Interviewer: The target is the ATP-dependent Clp protease adapter protein ClpS, from the Terrabacteria group: MPTTSTPPTTLTAAAPTLPVEAPDADVEEHTDLDQPWNVIVWNDPVTLMSYVVYVLRKLFGYDEATATQLMLQVHHEGKAVVASEPREKAEHYVSRLHAHGLHATLSRA

The starting antibody Fv, numbered sequentially along each chain, is: VH: QVQLVQSGAEVKKPGASVKVSCKASGYTLTNADVNWVRQAPGQGLEWMGEIQIVSGSTYYDEKFQGRVTMTRDTSISTAYMELSRLRSDDTAVYYCAREQAVNNPLNLYWGQGTTVTVSS VL: DIQMTQSPSFLSASVGDRVTITCRASQSIQDFLAWYQQKPEKAPKRLIYKASTLESGVPSRFSGSGSGTEFTLTISSLQPEDFATYYCQQDLGDSWTFGQGTKLEIK

Computed backbone of the complex, before any changes:
Amino acid sequence: MPTTSTPPTTLTAAAPTLPVEAPDADVEEHTDLDQPWNVIVWNDPVTLMSYVVYVLRKLFGYDEATATQLMLQVHHEGKAVVASEPREKAEHYVSRLHAHGLHATLSRA
Amino acid sequence: QVQLVQSGAEVKKPGASVKVSCKASGYTLTNADVNWVRQAPGQGLEWMGEIQIVSGSTYYDEKFQGRVTMTRDTSISTAYMELSRLRSDDTAVYYCAREQAVNNPLNLYWGQGTTVTVSS
Amino acid sequence: DIQMTQSPSFLSASVGDRVTITCRASQSIQDFLAWYQQKPEKAPKRLIYKASTLESGVPSRFSGSGSGTEFTLTISSLQPEDFATYYCQQDLGDSWTFGQGTKLEIK
Repeated sequence: MPTTSTPPTTLTAAAPTLPVEAPDADVEEHTDLDQPWNVIVWNDPVTLMSYVVYVLRKLFGYDEATATQLMLQVHHEGKAVVASEPREKAEHYVSRLHAHGLHATLSRA
Repeated sequence: QVQLVQSGAEVKKPGASVKVSCKASGYTLTNADVNWVRQAPGQGLEWMGEIQIVSGSTYYDEKFQGRVTMTRDTSISTAYMELSRLRSDDTAVYYCAREQAVNNPLNLYWGQGTTVTVSS
Repeated sequence: DIQMTQSPSFLSASVGDRVTITCRASQSIQDFLAWYQQKPEKAPKRLIYKASTLESGVPSRFSGSGSGTEFTLTISSLQPEDFATYYCQQDLGDSWTFGQGTKLEIK
């Protein structure tokens, strides 16, 4: 679960999805400013370490050193926060990580 | 094994819209990014955008922003691309392409293409 | 935005020749470069991704090299079925950008 802090590109939001709990949504009009969500990649016994590095570099544009440090955290600690973003952008990244075969979740920062 | 089957050729007038479908055969289309690419006669490949199948989130090339809408129906494993306000230079073959992780390298699958002709 | 430029745009060669096609990116794309082959009235077929990794089933006469901004596709001994148009494509981040293509024809 990557993220790098890319510039605030707003993708066209799709309808929904998966389980987003919104228990305490603030009433603010722009979500990208005030409720960061962590994008978490979890260790997976069948996923090669080099593939995790590849996906983090591809999706987030991280250099190899940064992606390797995040992958080592996944391997050694069982998970890593790879990005912190507004909810919609974090959901975008989790969906892309799933499409690339990685186990990823959201949590509030 | 995934196959992508696209809807048939279309002939449209300027100003109309077209909606092209891309159906995955076999299994439910999940955990995929579907990209749409077009190719005008005698020209190169032009990326239009992508849709993430689980979330429905989309990202469009600037050239098509405002005219293209990508959607999906996961219950029938089908992605859609709709292009509105058609012009003669929208005449092209439209392809869907899907990446899916298999044993850590991504497999890439292409639909057979859908010819859209825009003429009066 | 990232621009991809291929050279040459057109190449004439004989069966058995070694051919080289180059692709330049306007900024570093690391190794997020793919090569495609397309035959008339067919969908493109990806041959190489990650600059140098062959897709399953692609003949070993195809090879790719490069990183950063300069990339090369090489066909070591051209076969009759290799006459096609070839495209490079960047795949970093959320978007794709294709080169303009190289048409490889029989001399």

Designer: Every structure and binding outcome here is a computational prediction, and none is an assay measurement.

Interviewer: What happens with H:Q52->T, in the heavy chain's CDR-H2?

Designer: H:Q52 hydrogen-bonds to the target's H92 and lies against H92, S95 and R96 (target residues carry no chain prefix). The mutant ranks worse, so the starting design remains the template. Threonine only grazes R96, and the pose shifts. On the light chain, L:K50 leaves Y54 and L:G93 loses its backbone hydrogen bond to R96. The shorter, branched side chain probably cannot span the gap that glutamine fills.

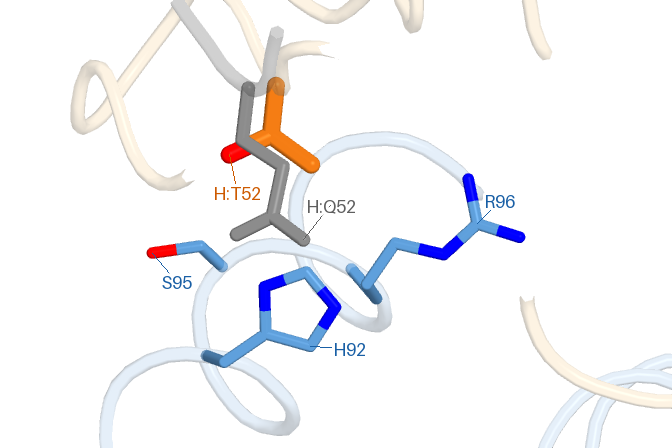
H:Q52->T beside H92, S95 and R96, with the old side chain gray, the new one orange and target residues blue. Dashes in these pictures mark polar contacts in a single prediction; the text counts only contacts that most of the models share.

Interviewer: What about H:P105->I, in CDR-H3?

Designer: The proline makes no lasting contact with the target. Replacing it is predicted to strengthen binding greatly, and this mutant becomes the template. Isoleucine merely brushes Y51, but neighbouring H:N104 now rests against L48 and hydrogen-bonds to its backbone. H:Q52 gains a hydrogen bond to S95, while L:D91 loses its salt bridge with K58. Proline restricts backbone geometry, so its removal may let the loop settle more favorably.

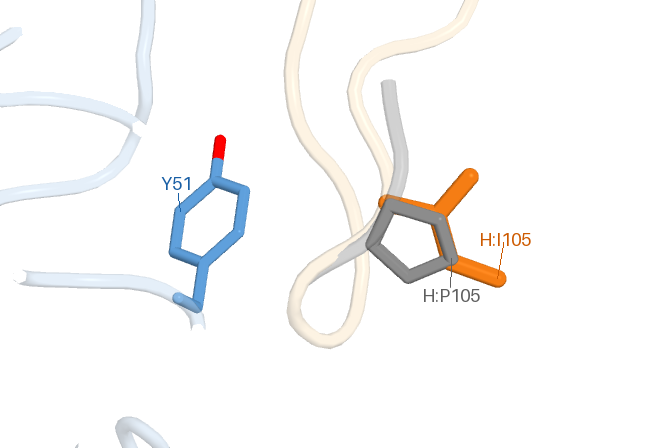
H:P105->I, shown with target residue Y51.

Interviewer: How does H:V54->D fare?

Designer: This CDR-H2 valine has no consistent partner on the target. The mutant ranks better and is carried forward. Aspartate sits against S95 and hydrogen-bonds to S95 and H98, which suggests that this polar patch suits an acceptor better than a hydrocarbon. The surrounding network also rearranges: H:E50 and H:S57 gain hydrogen bonds to H92, while H:Q52 loses its bonds to H92 and S95, and L:D94 its bond to H92.

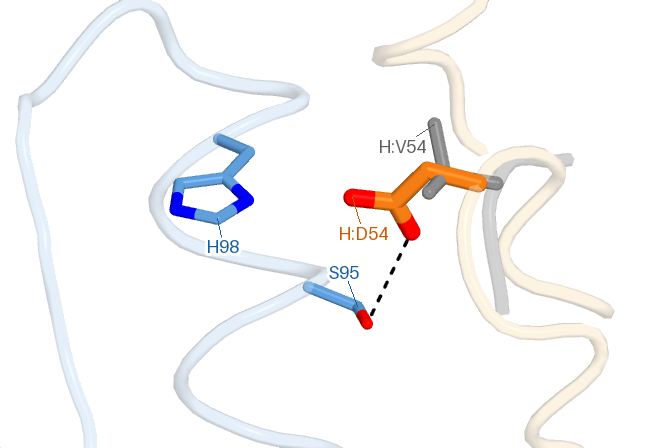
H:V54->D, shown with target residues S95 and H98.

Interviewer: What does a positive charge do in H:I105->K?

Designer: The isoleucine only skims Y51. Predicted binding is essentially unchanged with lysine, so isoleucine stays. Lysine skims Y51 too, and hydrogen bonds around H92, S95 and H98 reshuffle. Such different side chains ranking alike suggests that the earlier gain comes mainly from removing proline.

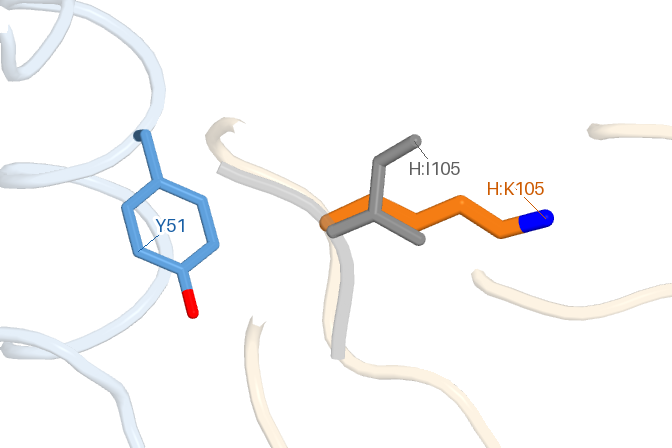
H:I105->K, with Y51 of the target.

Interviewer: And L:F32->E, in CDR-L1?

Designer: The phenylalanine ring nestles against Y54, R57 and K58. This mutation is predicted to weaken binding sharply, and it is not kept. Glutamate contacts G61 instead, in a shifted pose where L:L92 leaves K58 and L:Q30 loses a hydrogen bond to the backbone of Y62. Although R57 and K58 are positive, their long carbon stems and the Y54 ring probably call for a nonpolar partner.

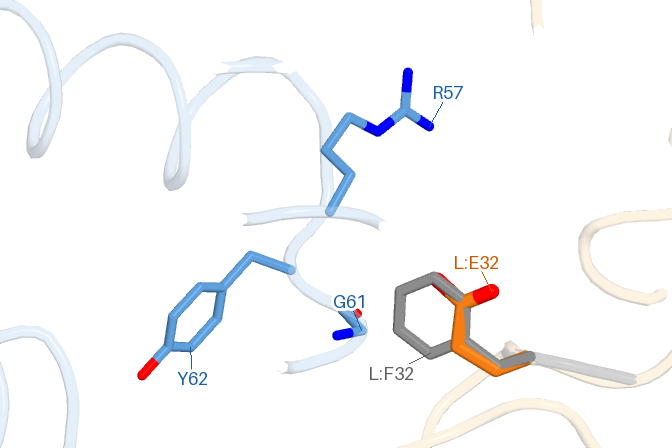
L:F32->E near the target's R57, G61 and Y62, with the old binder laid onto the new pose.

Interviewer: Back in CDR-H3, how does H:I105->T compare?

Designer: Isoleucine has just its glancing contact with Y51. Threonine ranks about level with it, leaving the template as it is. The same faint contact remains, and nothing else is gained or lost. This again suggests that the position has no need for a large hydrophobic group.

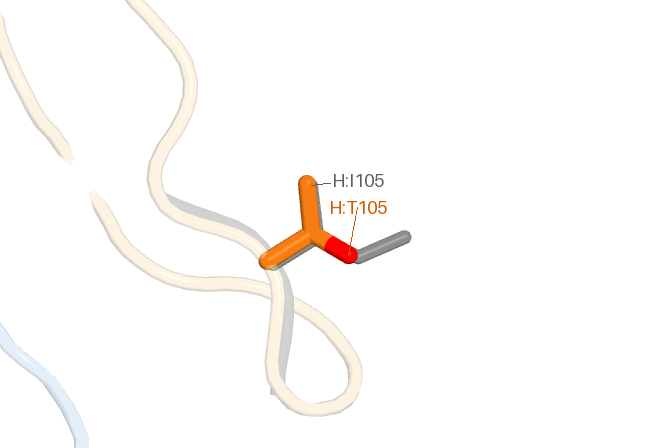
H:I105->T, with no target residue close enough to be drawn.

Interviewer: What comes of H:N31->H, in CDR-H1?

Designer: The asparagine leans on H98. The ranking hardly moves, and asparagine is retained. Histidine leans on the same residue, while H:Y59 picks up contact with H92 and L:D94 a hydrogen bond to Y93. Either polar side chain seems adequate beside H98, and the added contacts bring no evident benefit.

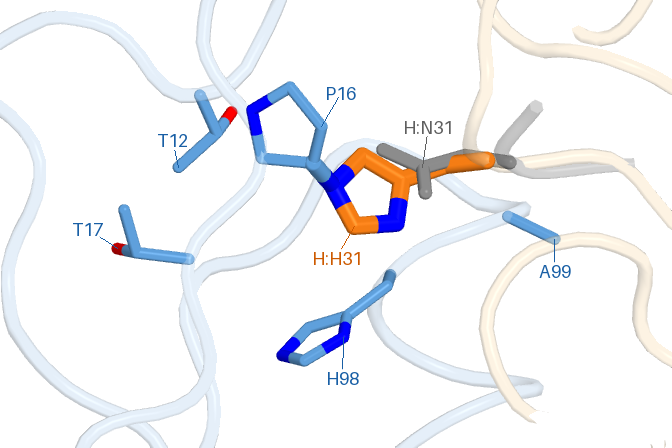
H:N31->H among target residues T12, P16, T17, H98 and A99.

Interviewer: How about H:S57->R, in CDR-H2?

Designer: Serine touches H92 and hydrogen-bonds to it. The mutant ranks about the same and is not adopted. Arginine reaches E91 to form a salt bridge, and the pose shifts. H:E50 trades its hydrogen bond to H92 for a salt bridge with R96, H:Q52 bonds to H92 but comes off R96, and H:D54 no longer lies against S95. The gains and losses plausibly cancel.

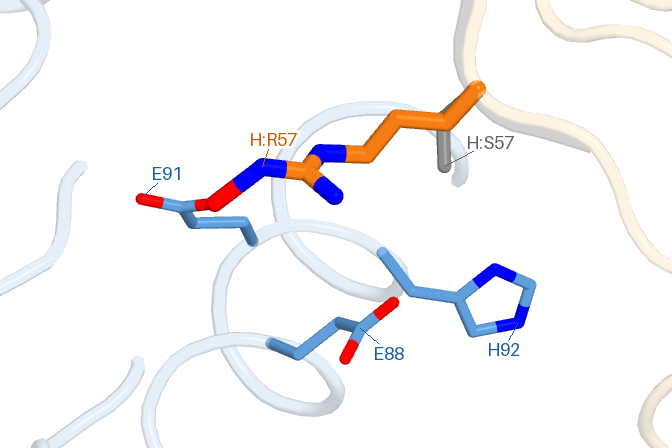
H:S57->R near the target's E88, E91 and H92, with the old binder laid onto the new pose.

Interviewer: What is the effect of H:A32->S?

Designer: This CDR-H1 alanine makes only marginal contact with A99. Serine is predicted to weaken binding, so alanine stays. The contact with A99 remains marginal, but H:N31 comes away from H98, and the hydrogen bonds from H:E50 to H92 and from H:D54 to S95 disappear, although L:D94 engages H92. The hydroxyl may disturb how the loop sits, since its own contact does not explain the result.

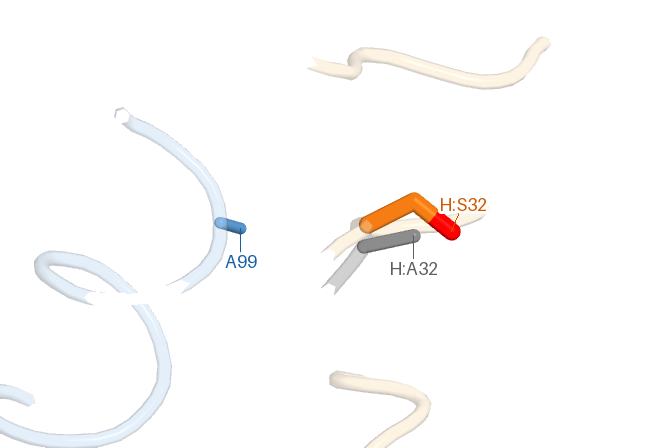
H:A32->S, shown with target residue A99.

Interviewer: And next door, H:D33->E?

Designer: H:D33 forms a salt bridge with R96 in the starting design, but in the current template it only grazes R96 and A99. Glutamate ranks better, and the mutant takes over as the template. H:E33 makes the salt bridge with R96, probably because an extra methylene brings its charge within reach. Meanwhile L:D94 gives up its own bridge to R96 and hydrogen-bonds to Y93, and H:Y59 settles against H92.

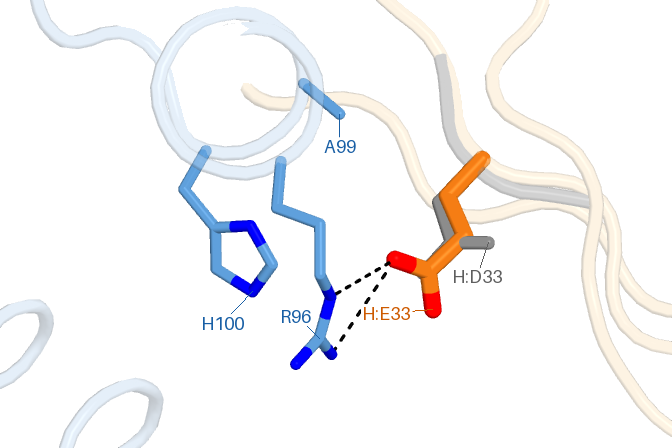
H:D33->E near the target's R96, A99 and H100, with the old binder laid onto the new pose.

Interviewer: Where does L:F32->M land?

Designer: Phenylalanine still covers Y54, R57 and K58. Methionine makes no appreciable difference to predicted binding, and the template keeps the ring. The new side chain covers the same residues, while L:D91 regains its salt bridge with K58 and L:L92 moves from K58 to G61. Set beside the glutamate mutant, this suggests that nonpolar bulk matters more here than aromaticity.

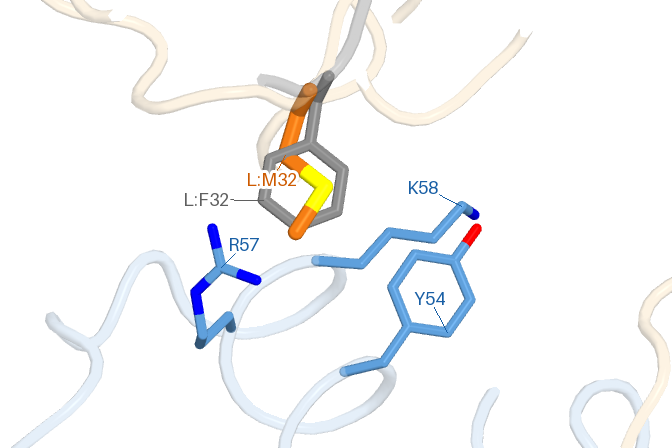
L:F32->M, with Y54, R57 and K58 of the target.

Interviewer: What about L:D91->Q, in CDR-L3?

Designer: In the template, this aspartate scarcely reaches K58. The two designs rank alike, so aspartate remains. Glutamine lies more fully against K58, with no changes elsewhere. Removing the charge probably costs little because the template has no steady salt bridge here to lose.

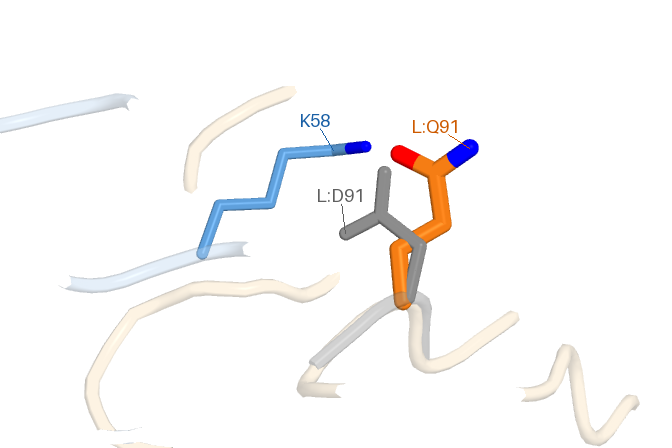
L:D91->Q, shown with target residue K58.

Interviewer: How does H:Y59->Q turn out?

Designer: This CDR-H2 tyrosine rests against H92. Predicted binding holds steady, and the template is unchanged. Glutamine rests against H92 as well, so an aromatic ring appears unnecessary for that contact.

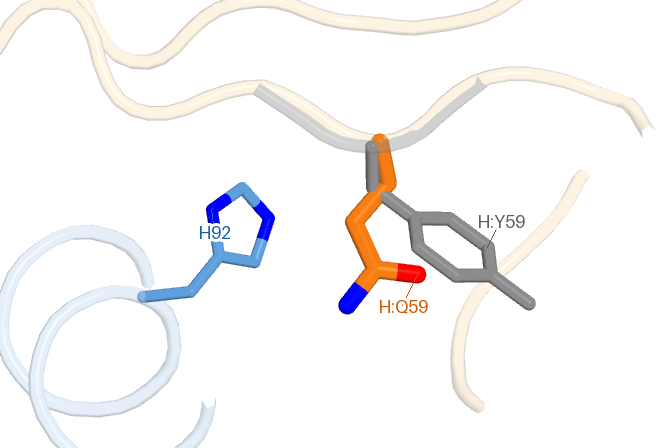
H:Y59->Q, with H92 of the target.

Interviewer: L:D94->K reverses a charge in CDR-L3. What follows?

Designer: The aspartate hydrogen-bonds to Y93. The mutant ranks roughly even with the template and is not carried forward. Lysine loses that bond and sits near the target's K89, another positive charge. Those changes look unfavorable, so the contacts do not explain the tolerance, though a flexible lysine might ease the repulsion by turning toward solvent.

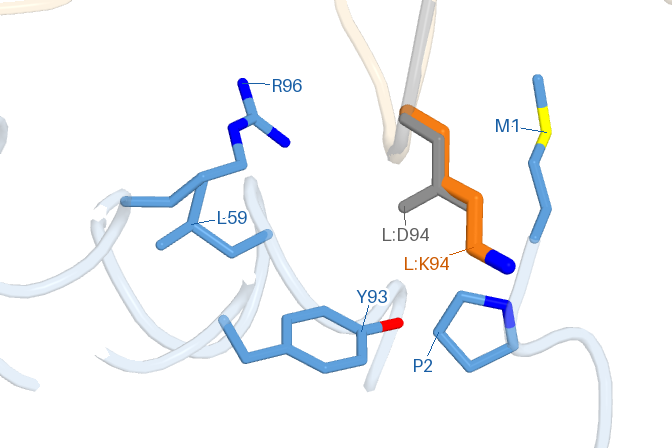
L:D94->K among target residues M1, P2, L59, Y93 and R96.

Interviewer: And H:Y59->T?

Designer: Here too the starting point is tyrosine lying against H92. There is no clear change in rank, and tyrosine stays. Threonine hydrogen-bonds to H92 instead, while L:D94 loses its bond to Y93. With tyrosine, glutamine and threonine all comparable, H92 seems to accept either packing or hydrogen bonding from this position.

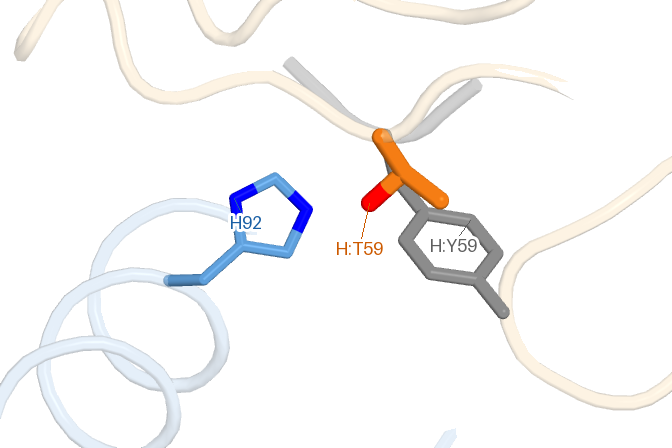
H:Y59->T, shown with target residue H92.

Interviewer: What do the predictions say about H:S57->K?

Designer: Serine has its contact and hydrogen bond with H92. Lysine is predicted to bind about equally well, so serine is retained. The long side chain runs along E88, E91 and H92 and forms salt bridges with the glutamates. However, H:Q52 and H:Y59 lose their packing against H92, and L:D94 its bond to Y93. As with arginine, reaching the acidic patch seems to cost about as much as it gains.

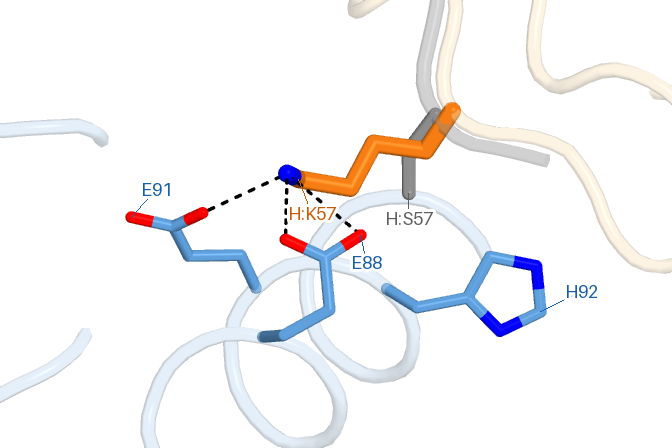
H:S57->K, with E88, E91 and H92 of the target.

Interviewer: What happens with H:T28->Y, in CDR-H1?

Designer: Threonine has no persistent contact with the target. The ranking is much the same, and the mutation is not taken up. Tyrosine finds no stable partner either, so this position probably lies outside the working interface.

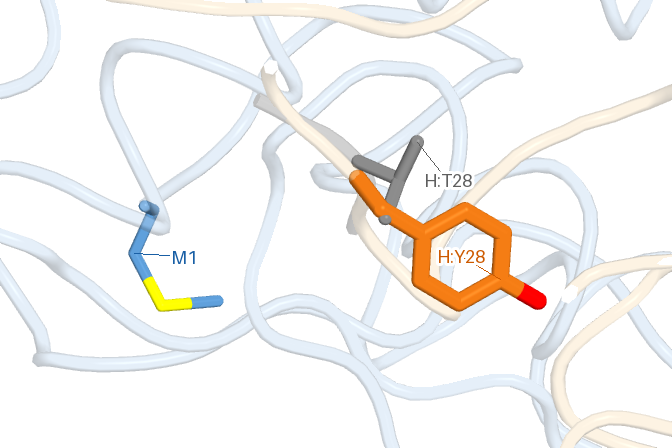
H:T28->Y, shown with target residue M1.

Interviewer: Which design stands as the best overall?

Designer: The template carrying H:P105->I + H:V54->D + H:D33->E. It ranks far better than the start, and its interface is predicted with confidence. Its sequence is: VH: QVQLVQSGAEVKKPGASVKVSCKASGYTLTNAEVNWVRQAPGQGLEWMGEIQIDSGSTYYDEKFQGRVTMTRDTSISTAYMELSRLRSDDTAVYYCAREQAVNNILNLYWGQGTTVTVSS VL: DIQMTQSPSFLSASVGDRVTITCRASQSIQDFLAWYQQKPEKAPKRLIYKASTLESGVPSRFSGSGSGTEFTLTISSLQPEDFATYYCQQDLGDSWTFGQGTKLEIK

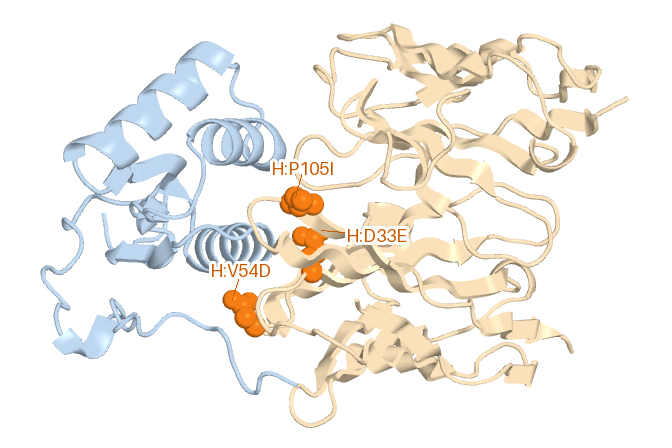
The whole final complex, with the target pale blue, the binder pale orange and the side chains that differ from the start as orange spheres.

Interviewer: So what does this target want from a binder?

Designer: The predictions favor different chemistry on two helical patches. Along H92, S95, R96 and H98, they favor polar and acidic side chains with enough reach: glutamate at H:33 for the salt bridge to R96, aspartate at H:54 for hydrogen bonds to S95 and H98, and glutamine at H:52 lying across the helix. Against Y54, R57 and K58, they favor a sizeable nonpolar residue at L:32, either phenylalanine or methionine. Around it, the modelled interface has L:Q30 and L:D31 engaging R57, and the backbone of L:G93 linking K58 and R96.

In CDR-H3, isoleucine, lysine and threonine serve about equally at H:105, probably by letting H:N104 reach the target loop around L48. The substitutions at H:28, H:31, H:57, H:59, L:91 and L:94 make little predicted difference, even where they add salt bridges. The choices to avoid, on these predictions, are threonine at H:52, serine at H:32 and, above all, proline at H:105 and glutamate at L:32.